Q: The target is QsdR, a TetR regulatory C-terminal domain-containing protein from Actinoplanes.

Target sequence: MLQDGRTAIPTARRVINPEVLLRGAANHFLQYSTIDMDTLAGELAISRATLYRAVGSRDGLLGEVLWAIAEILIAEAAGETRNTGPERVIDISRVFAELLESAQQLGRFMAAEPEAAARVLFTAAADVKHRSIDAQVRIFRDSGIEGGPDDLRRRAALYVRTLEGVLYGPLLGSGPIAFESAEPALRALLQD

Starting minibinder: MTPFQKIIAENRKFVKEVVKIKSPKELKARLDEHIKNFPDNEYSDFNYFSTVYFVLKEMPKIKSKKLGKVLFDFMLALSDKVEAM

A model of the two together, with the target as the first chain:
């Protein structure tokens, strides 16, 4: 007897498909504003040991999940703007910040687990920062921001680091920073 | 107190102190000293984030364009240092 209709064919595909795992983890985060590894393993119909073997750590998985969600929101923000140049870069940032705030899962996660959020967003444990900078460089190039590769990366790094003050303010136990407070600094980085 | 909580408290105090400086030259000197002594460790990105957050929170209150530029240049220079760590 098999509950849940065990596997119809060798289980290897179901156990290790990275895209299925990541989608399930993202859905779990969107539902619970966190990741409970035991619960997630049950939802994926894999053992806890198999889950950890696939992802390495909870912090690493959280980083992958947060980044997967960020990519979706960036794509949505990019689809909403009709501007070019610096205005396109600002539009994407503004809409992204609005989408992220309205979703509330990140805010709840930061409030409930500030240490884990800080580790995932700001240390090497999850590599979110490097991915954020890479994405910002692509946004600069797609928007026609001029500069050599090193110059664009330098400005993108500062752009991301400035924007993070708006996005992740709840980690600091203080009130939110309006996007408009950061906007002059962000715009200065878009001028050559 | 965790390392993150200590960093938050230190940066809140630091930024509150430096925004009171009304001489661009004195402000720059104080900020340059902060950059020189900025810790290179696993918390450096968080430390930068915390610094920028409090600067951005105070920025609307800064009426002087010269002081604003000094603070902006500080954020740029510190970002360069942290990126090199």
């Amino acid at each position: 007897m098999l509950q849940d209709g065990r596997t119809a064919i060798p289980t290897a595909r179901r156990v290790i498909n990275p895209e299925v795992l990541l989608r399930g983890a993202a859905n779990h985060f969107l539902q619970y504003s966190t990741i409970d590894m035991d619960t997630l393993a049950g939802e994926l119909a894999i053992s806890r040991a198999t889950l950890y073997r696939a992802v390495g750590s909870r912090d690493g998985l959280l980083g992958e999940v947060l980044w997967a969600i960020a990519e979706i929101l960036i794509a949505e923000a990019a689809g909403e703007t009709r501007n070019t140049g610096p205005e396109r870069v600002i539009d994407i940032s503004r809409v992204f910040a609005e989408l992220l705030e309205s979703a509330q899962q990140l805010g709840r996660f930061m409030a409930a687990e500030p240490e884990a959020a800080a580790r995932v967003l700001f240390t090497a444990a999850a590599d979110v920062k490097h991915r954020s900078i890479d994405a910002q460089v692509r946004i600069f190039r797609d928007s026609g921001i001029e500069g050599g590769p090193d110059d664009l990366r330098r400005r993108a790094a500062l752009y991301v680091r400035t924007l993070e003050g708006v996005l992740y303010g709840p980690l600091l136990g203080s009130g939110p920073i309006a996007f408009e407070s950061a906007e002059p600094a962000l715009r200065a980085l878009l001028q050559d | 107190m965790t390392p993150f909580q200590k960093i938050i408290a230190e940066n809140r105090k630091f930024v509150k102190e430096v925004v009171k400086i009304k001489s661009p030259k004195e402000l720059k000197a104080r900020l340059d000293e902060h950059i020189k002594n900025f810790p290179d460790n696993e918390y450096s990105d968080f430390n930068y984030f915390s610094t920028v957050y409090f600067v951005l929170k105070e920025m609307p209150k800064i009426k002087s364009k010269k002081l604003g530029k000094v603070l902006f240049d500080f954020m740029l220079a510190l970002s360069d240092k942290v990126e090199a760590m």

A: Every structure and binding effect discussed here is computed, not measured.

Q: Is the D45P mutant worth synthesizing if my goal is tighter binding?

A: No, it is predicted to bind worse. The binder's Asp45, in helix 3, forms salt bridges with the target's Lys129 and Arg161 and rests against Phe122. Proline has no charge to pair with them and only grazes Phe122. It may also strain the helix.

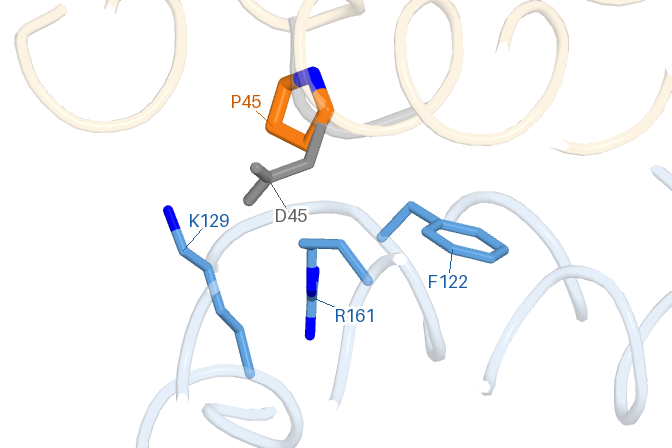
D45P beside the target's Phe122, Lys129 and Arg161, with the old side chain gray, the new one orange and target residues blue. In every panel, a dashed line is a polar contact in that particular model; some don't hold up in repeat predictions, and the text doesn't count them.

Q: Would F4K strengthen how the binder grips the target?

A: No, the predicted grip is far weaker. Phe4, in binder helix 1, lies against the target's Glu115, Ala118 and Arg119. With lysine, no reliable bound arrangement emerges, so its contacts are unknown. Putting a charge in place of a nonpolar surface may be the problem.

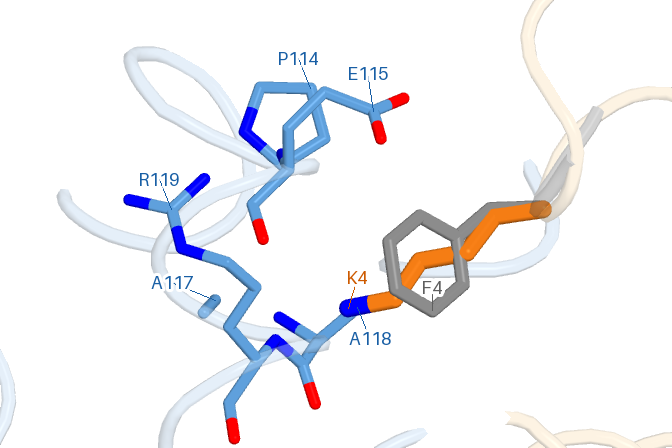
F4K laid onto the earlier design's pose, near the target's Glu115, Ala118 and Arg119.

Q: Could D45K boost the binder's affinity?

A: No, it is expected to reduce binding. The salt bridges give way to a positive charge close to the target's Lys129 and Arg161, which probably repel it. Together with the proline result, this suggests the site needs its acid.

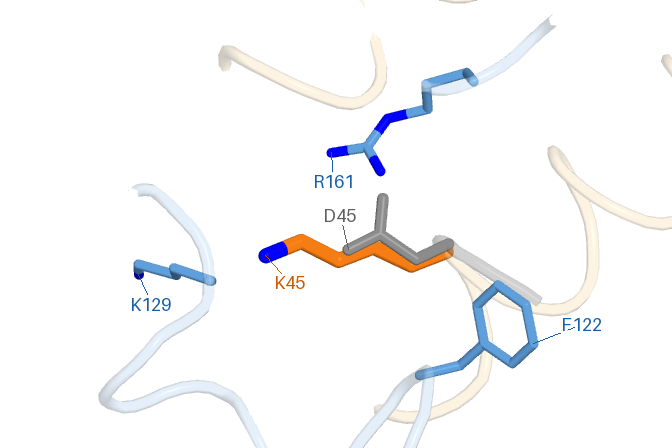
D45K with the target's Phe122, Lys129 and Arg161.

Q: Does Y53H undermine what the running best, still the starting design, does well?

A: No, it builds on it, improving predicted binding, and becomes the running best. Tyr53, in binder helix 3, touches the target's Gly169, Leu172, Ser174 and Ile177 and hydrogen-bonds to the Gly175 backbone. Histidine gives up Gly169 and Gly175 but hydrogen-bonds to Ser174 and the Gly165 backbone. The binder's Phe54 also reaches Leu172, and its Lys57 bonds to Ser174. The smaller polar ring seems to seat this stretch better.

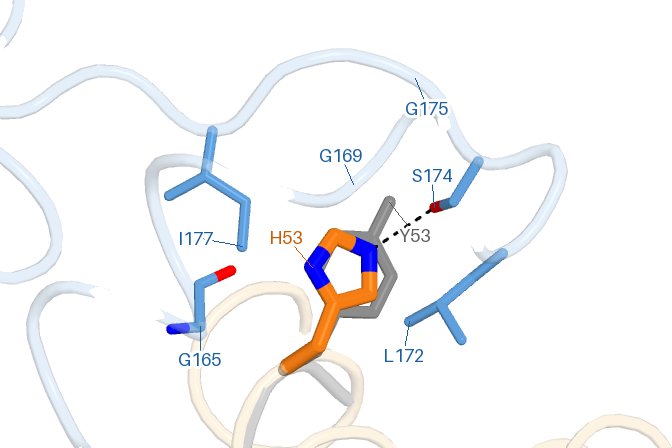
Y53H among the target's Gly165, Leu172, Ser174, Gly175 and Ile177.

Q: Is T2S worth making for tighter binding?

A: Probably not; predicted binding looks unchanged. Thr2, in the binder's opening loop, both touches and hydrogen-bonds to the target's Glu115. Serine keeps the hydroxyl and its bond while losing the packing, so threonine's methyl appears dispensable. Thr2 stays.

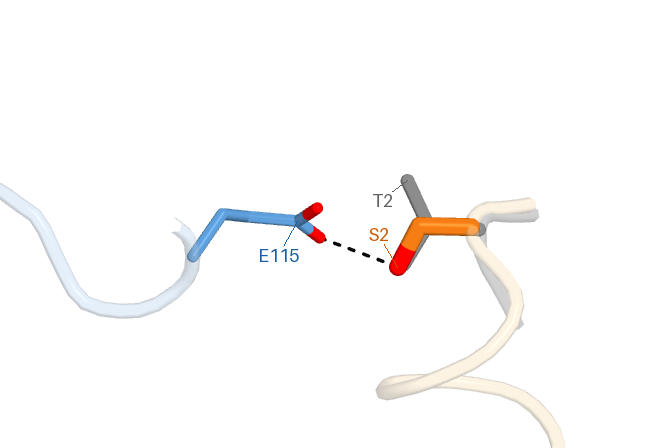
T2S next to the target's Glu115.

Q: Would F4M strengthen the grip?

A: No, modelled binding stays roughly where it was, and Phe4 is retained. Methionine keeps the target's Glu115 and Ala118, loses Arg119 and Thr123, and picks up Pro114, while the binder's Thr2 leaves Glu115. Set against lysine, this suggests that a sizeable nonpolar side chain matters more than an aromatic ring.

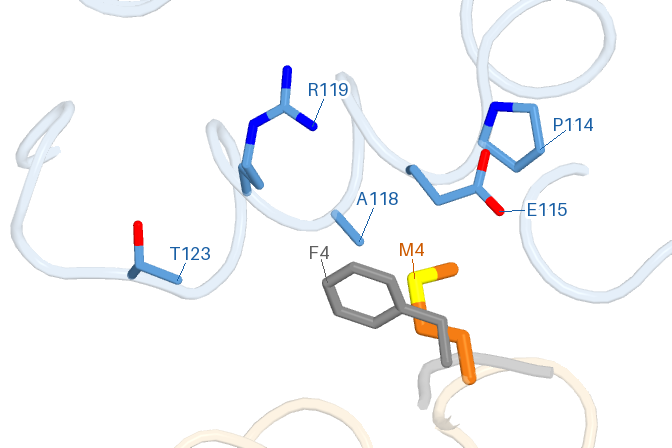
F4M with the target's Pro114, Glu115, Ala118, Arg119 and Thr123.

Q: Could L76M boost affinity?

A: No, binding is expected to stay level. Leu76, in binder helix 4, leans on the target's Leu158, and methionine does the same. One greasy side chain apparently serves as well as the other, so leucine remains.

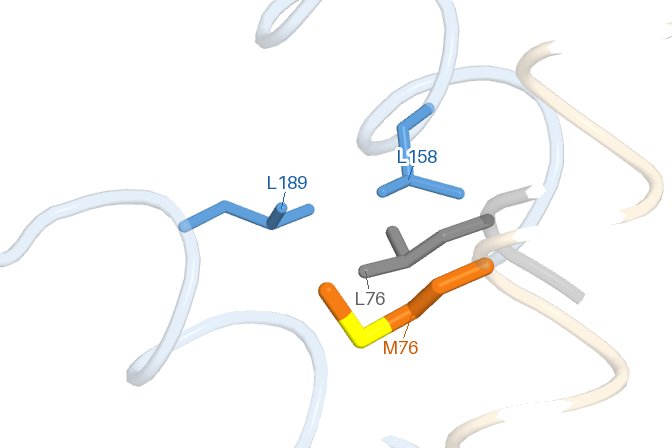
L76M near the target's Leu158 and Leu189.

Q: Does F72I undermine the running best?

A: No, it keeps pace in the predictions, without replacing it. Phe72, also in binder helix 4, covers the target's Ala185 and Ala188. Isoleucine meets Pro184 and Ala185 instead, and the binder's Leu76 shifts from Leu158 to Leu189. This nonpolar patch seems able to accommodate different shapes.

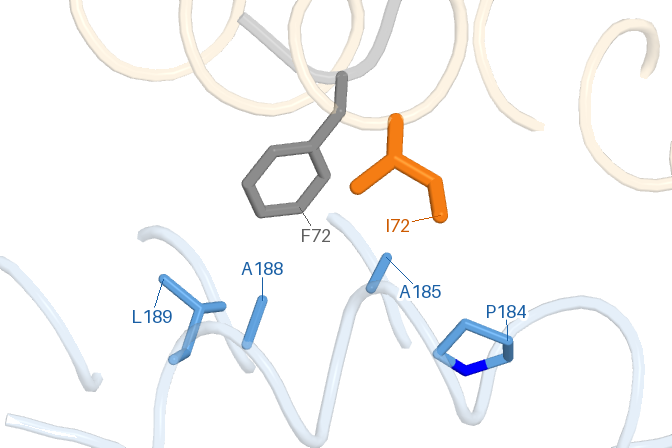
F72I beside the target's Pro184, Ala185, Ala188 and Leu189.

Q: Is L56N worth synthesizing?

A: No, it is predicted to bind less well. Leu56, in binder helix 3, fits against the target's Thr162 and Gly165. Asparagine only brushes Thr162 and Ala185, and the binder's His53 loses its packing against Gly165 and Ser174. A short polar side chain probably leaves this space underfilled.

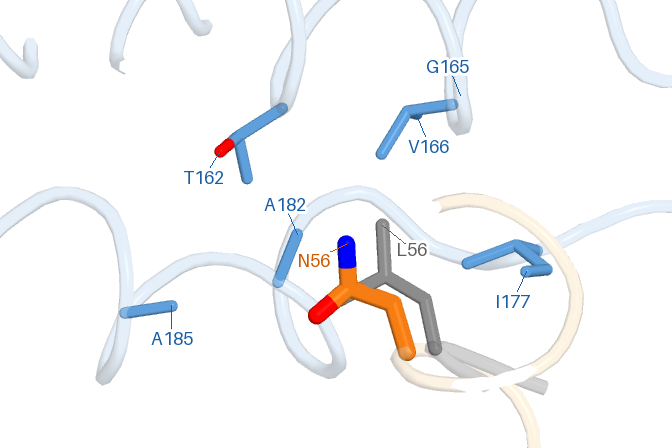
L56N with the target's Thr162, Gly165 and Ala185.

Q: Would F49A tighten the binder's hold?

A: No, the computed hold is about the same, so Phe49 stays. From binder helix 3, the ring touches the target's Phe122, Glu164, Gly165, Tyr168 and Leu172, whereas alanine reaches only Phe122 and Leu172. A new backbone hydrogen bond between the binder's Phe46 and the target's Phe122 may compensate, but the contacts do not fully explain the tolerance.

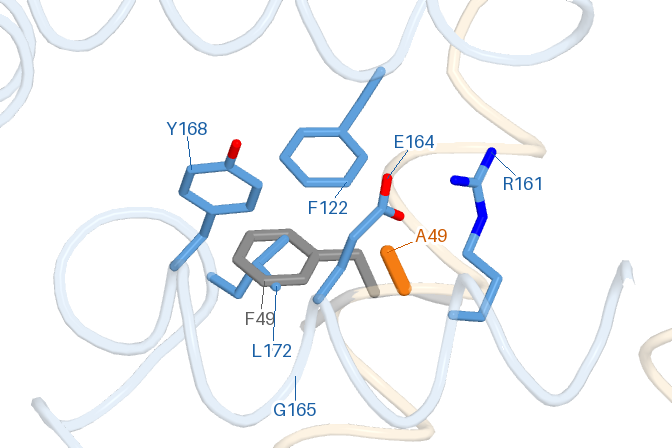
F49A among the target's Phe122, Glu164, Gly165, Tyr168 and Leu172.

Q: Could F49K raise affinity?

A: No, predicted binding drops sharply. Lysine forms a salt bridge with the target's Glu164 and still touches Phe122 and Leu172, but it loses Gly165 and Tyr168 and lies against Arg161. Since alanine is tolerated, losing the ring is unlikely to be the cause. More plausibly, burying a positive charge beside nonpolar residues and an arginine costs more than the salt bridge returns.

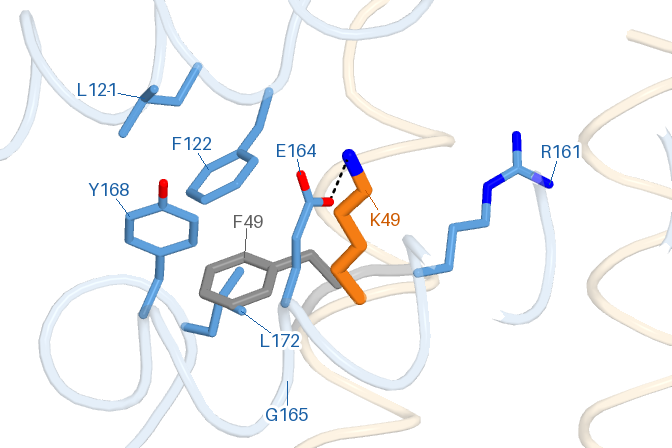
F49K with the target's Phe122, Arg161, Glu164 and Leu172.

Q: Does H53Q undermine what the running best does well?

A: Yes, severely, according to the prediction. Glutamine still touches the target's Gly165, Leu172 and Ile177, but the hydrogen bonds to Ser174 and the Gly165 backbone disappear, and the binder's Phe54 leaves Leu172. Polarity alone seems insufficient; a flexible amide may not hold the geometry of a rigid ring.

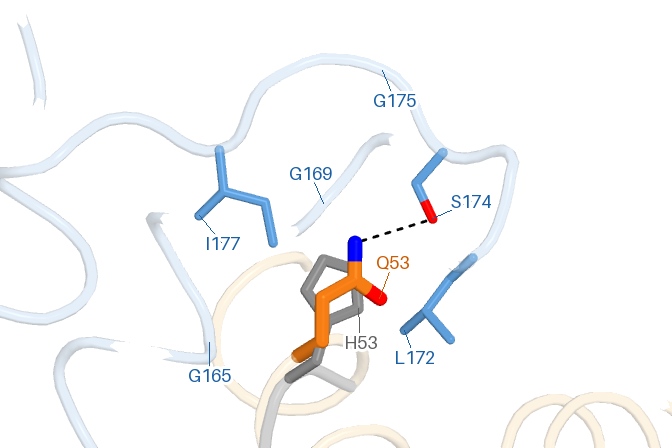
H53Q near the target's Gly165, Leu172, Ser174 and Ile177.

Q: Is L56R worth making if I want tighter binding?

A: Probably not; computed binding is about unchanged, and Leu56 remains. Arginine loses the target's Gly165 but touches Thr162 and Ile177 and hydrogen-bonds to Thr162, while the binder's His53 loses its bond to the Gly165 backbone. Arginine's long aliphatic stem may supply the packing that asparagine cannot.

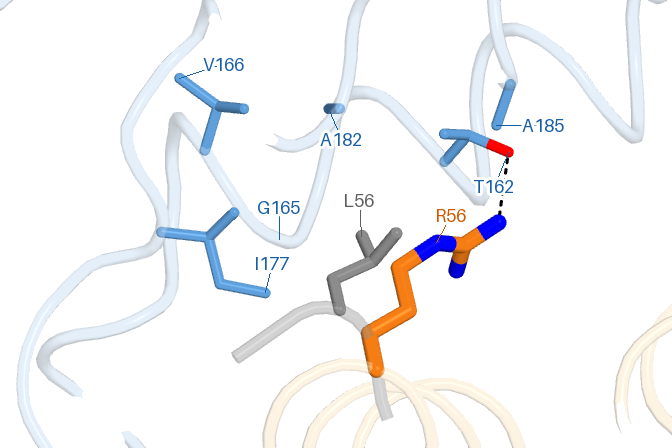
L56R with the target's Thr162, Gly165 and Ile177.

Q: Would F72V strengthen the grip?

A: No, the predicted grip stays roughly the same, and Phe72 is kept. Valine holds the target's Ala185 but loses Ala188, while the binder's Leu56 gains contact with Ile177 and Ser181. As with isoleucine, a smaller nonpolar residue seems adequate.

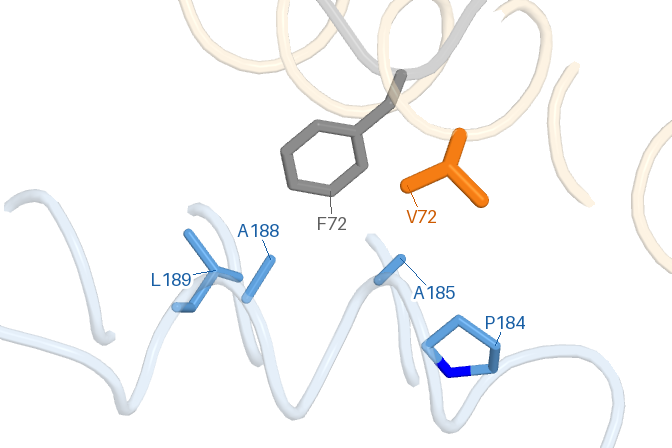
F72V beside the target's Ala185 and Ala188.

Q: Could H53F boost affinity?

A: No, it is expected to reduce binding. Phenylalanine touches the same target residues as histidine, plus Gly169, but its ring cannot make the hydrogen bonds to Ser174 and Gly165. The binder's Phe54 again leaves Leu172. Taken with tyrosine and glutamine, this suggests the site prefers a compact ring that can also hydrogen-bond.

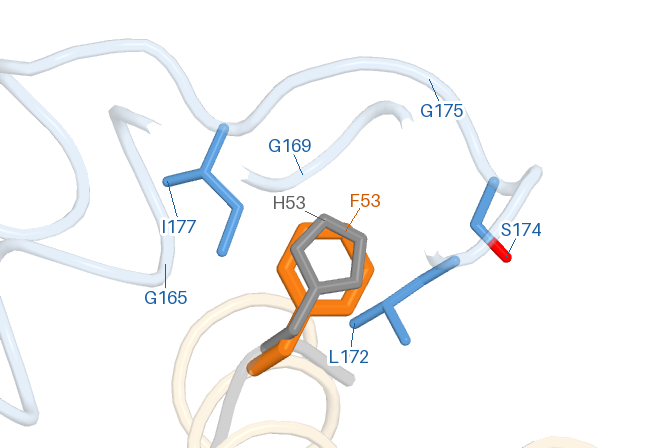
H53F among the target's Gly165, Gly169, Leu172, Ser174 and Ile177.

Q: Does Y48L undermine the running best?

A: No, it builds on it, with better predicted binding, and is carried forward. Tyr48, in binder helix 3, rests against the target's Arg161, and so does leucine. The differences lie elsewhere: the binder's Val52 now meets Arg161, Phe72 reaches Leu189, and Asp45 trades packing against Phe122 for packing against Lys129. The smaller side chain may let the helix settle closer, though its own contact does not explain the gain.

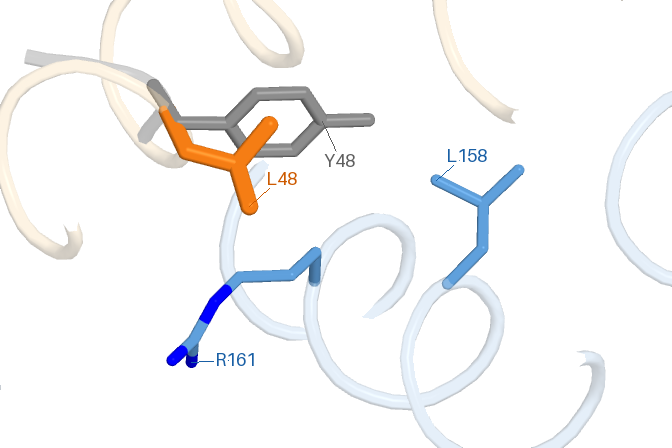
Y48L next to the target's Leu158 and Arg161.

Q: Which design is best overall?

A: The one carrying the Y53H and Y48L substitutions. It is predicted to bind far better than the start, with a confidently modelled interface.

Final sequence: MTPFQKIIAENRKFVKEVVKIKSPKELKARLDEHIKNFPDNEYSDFNLFSTVHFVLKEMPKIKSKKLGKVLFDFMLALSDKVEAM

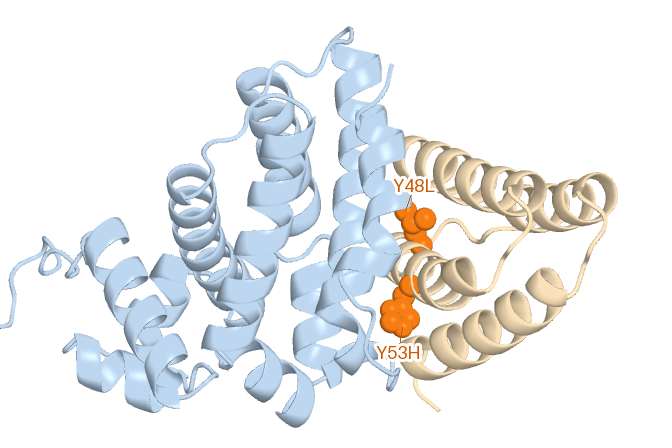
The whole final complex, with the target pale blue, the binder pale orange and the side chains changed by Y48L and Y53H as orange spheres.

Q: What does this target want from a binder?

A: The predictions favor an interface centered on binder helix 3. They favor aspartate at 45, facing the target's Lys129 and Arg161, leucine over tyrosine at 48, and histidine at 53, bonding to Ser174 and the Gly165 backbone. Position 49 accepts phenylalanine or alanine, and 56 seems to need enough length to lie against Thr162, as leucine and arginine do.

On the flanks, they favor a sizeable nonpolar residue at binder position 4, against the target's Glu115 and Ala118. Positions 72 and 76 tolerate the nonpolar alternatives tried, and serine can stand in at 2.

The predicted choices to avoid are lysine at 4 or 49 and glutamine at 53 above all, followed by proline or lysine at 45, phenylalanine at 53 and asparagine at 56.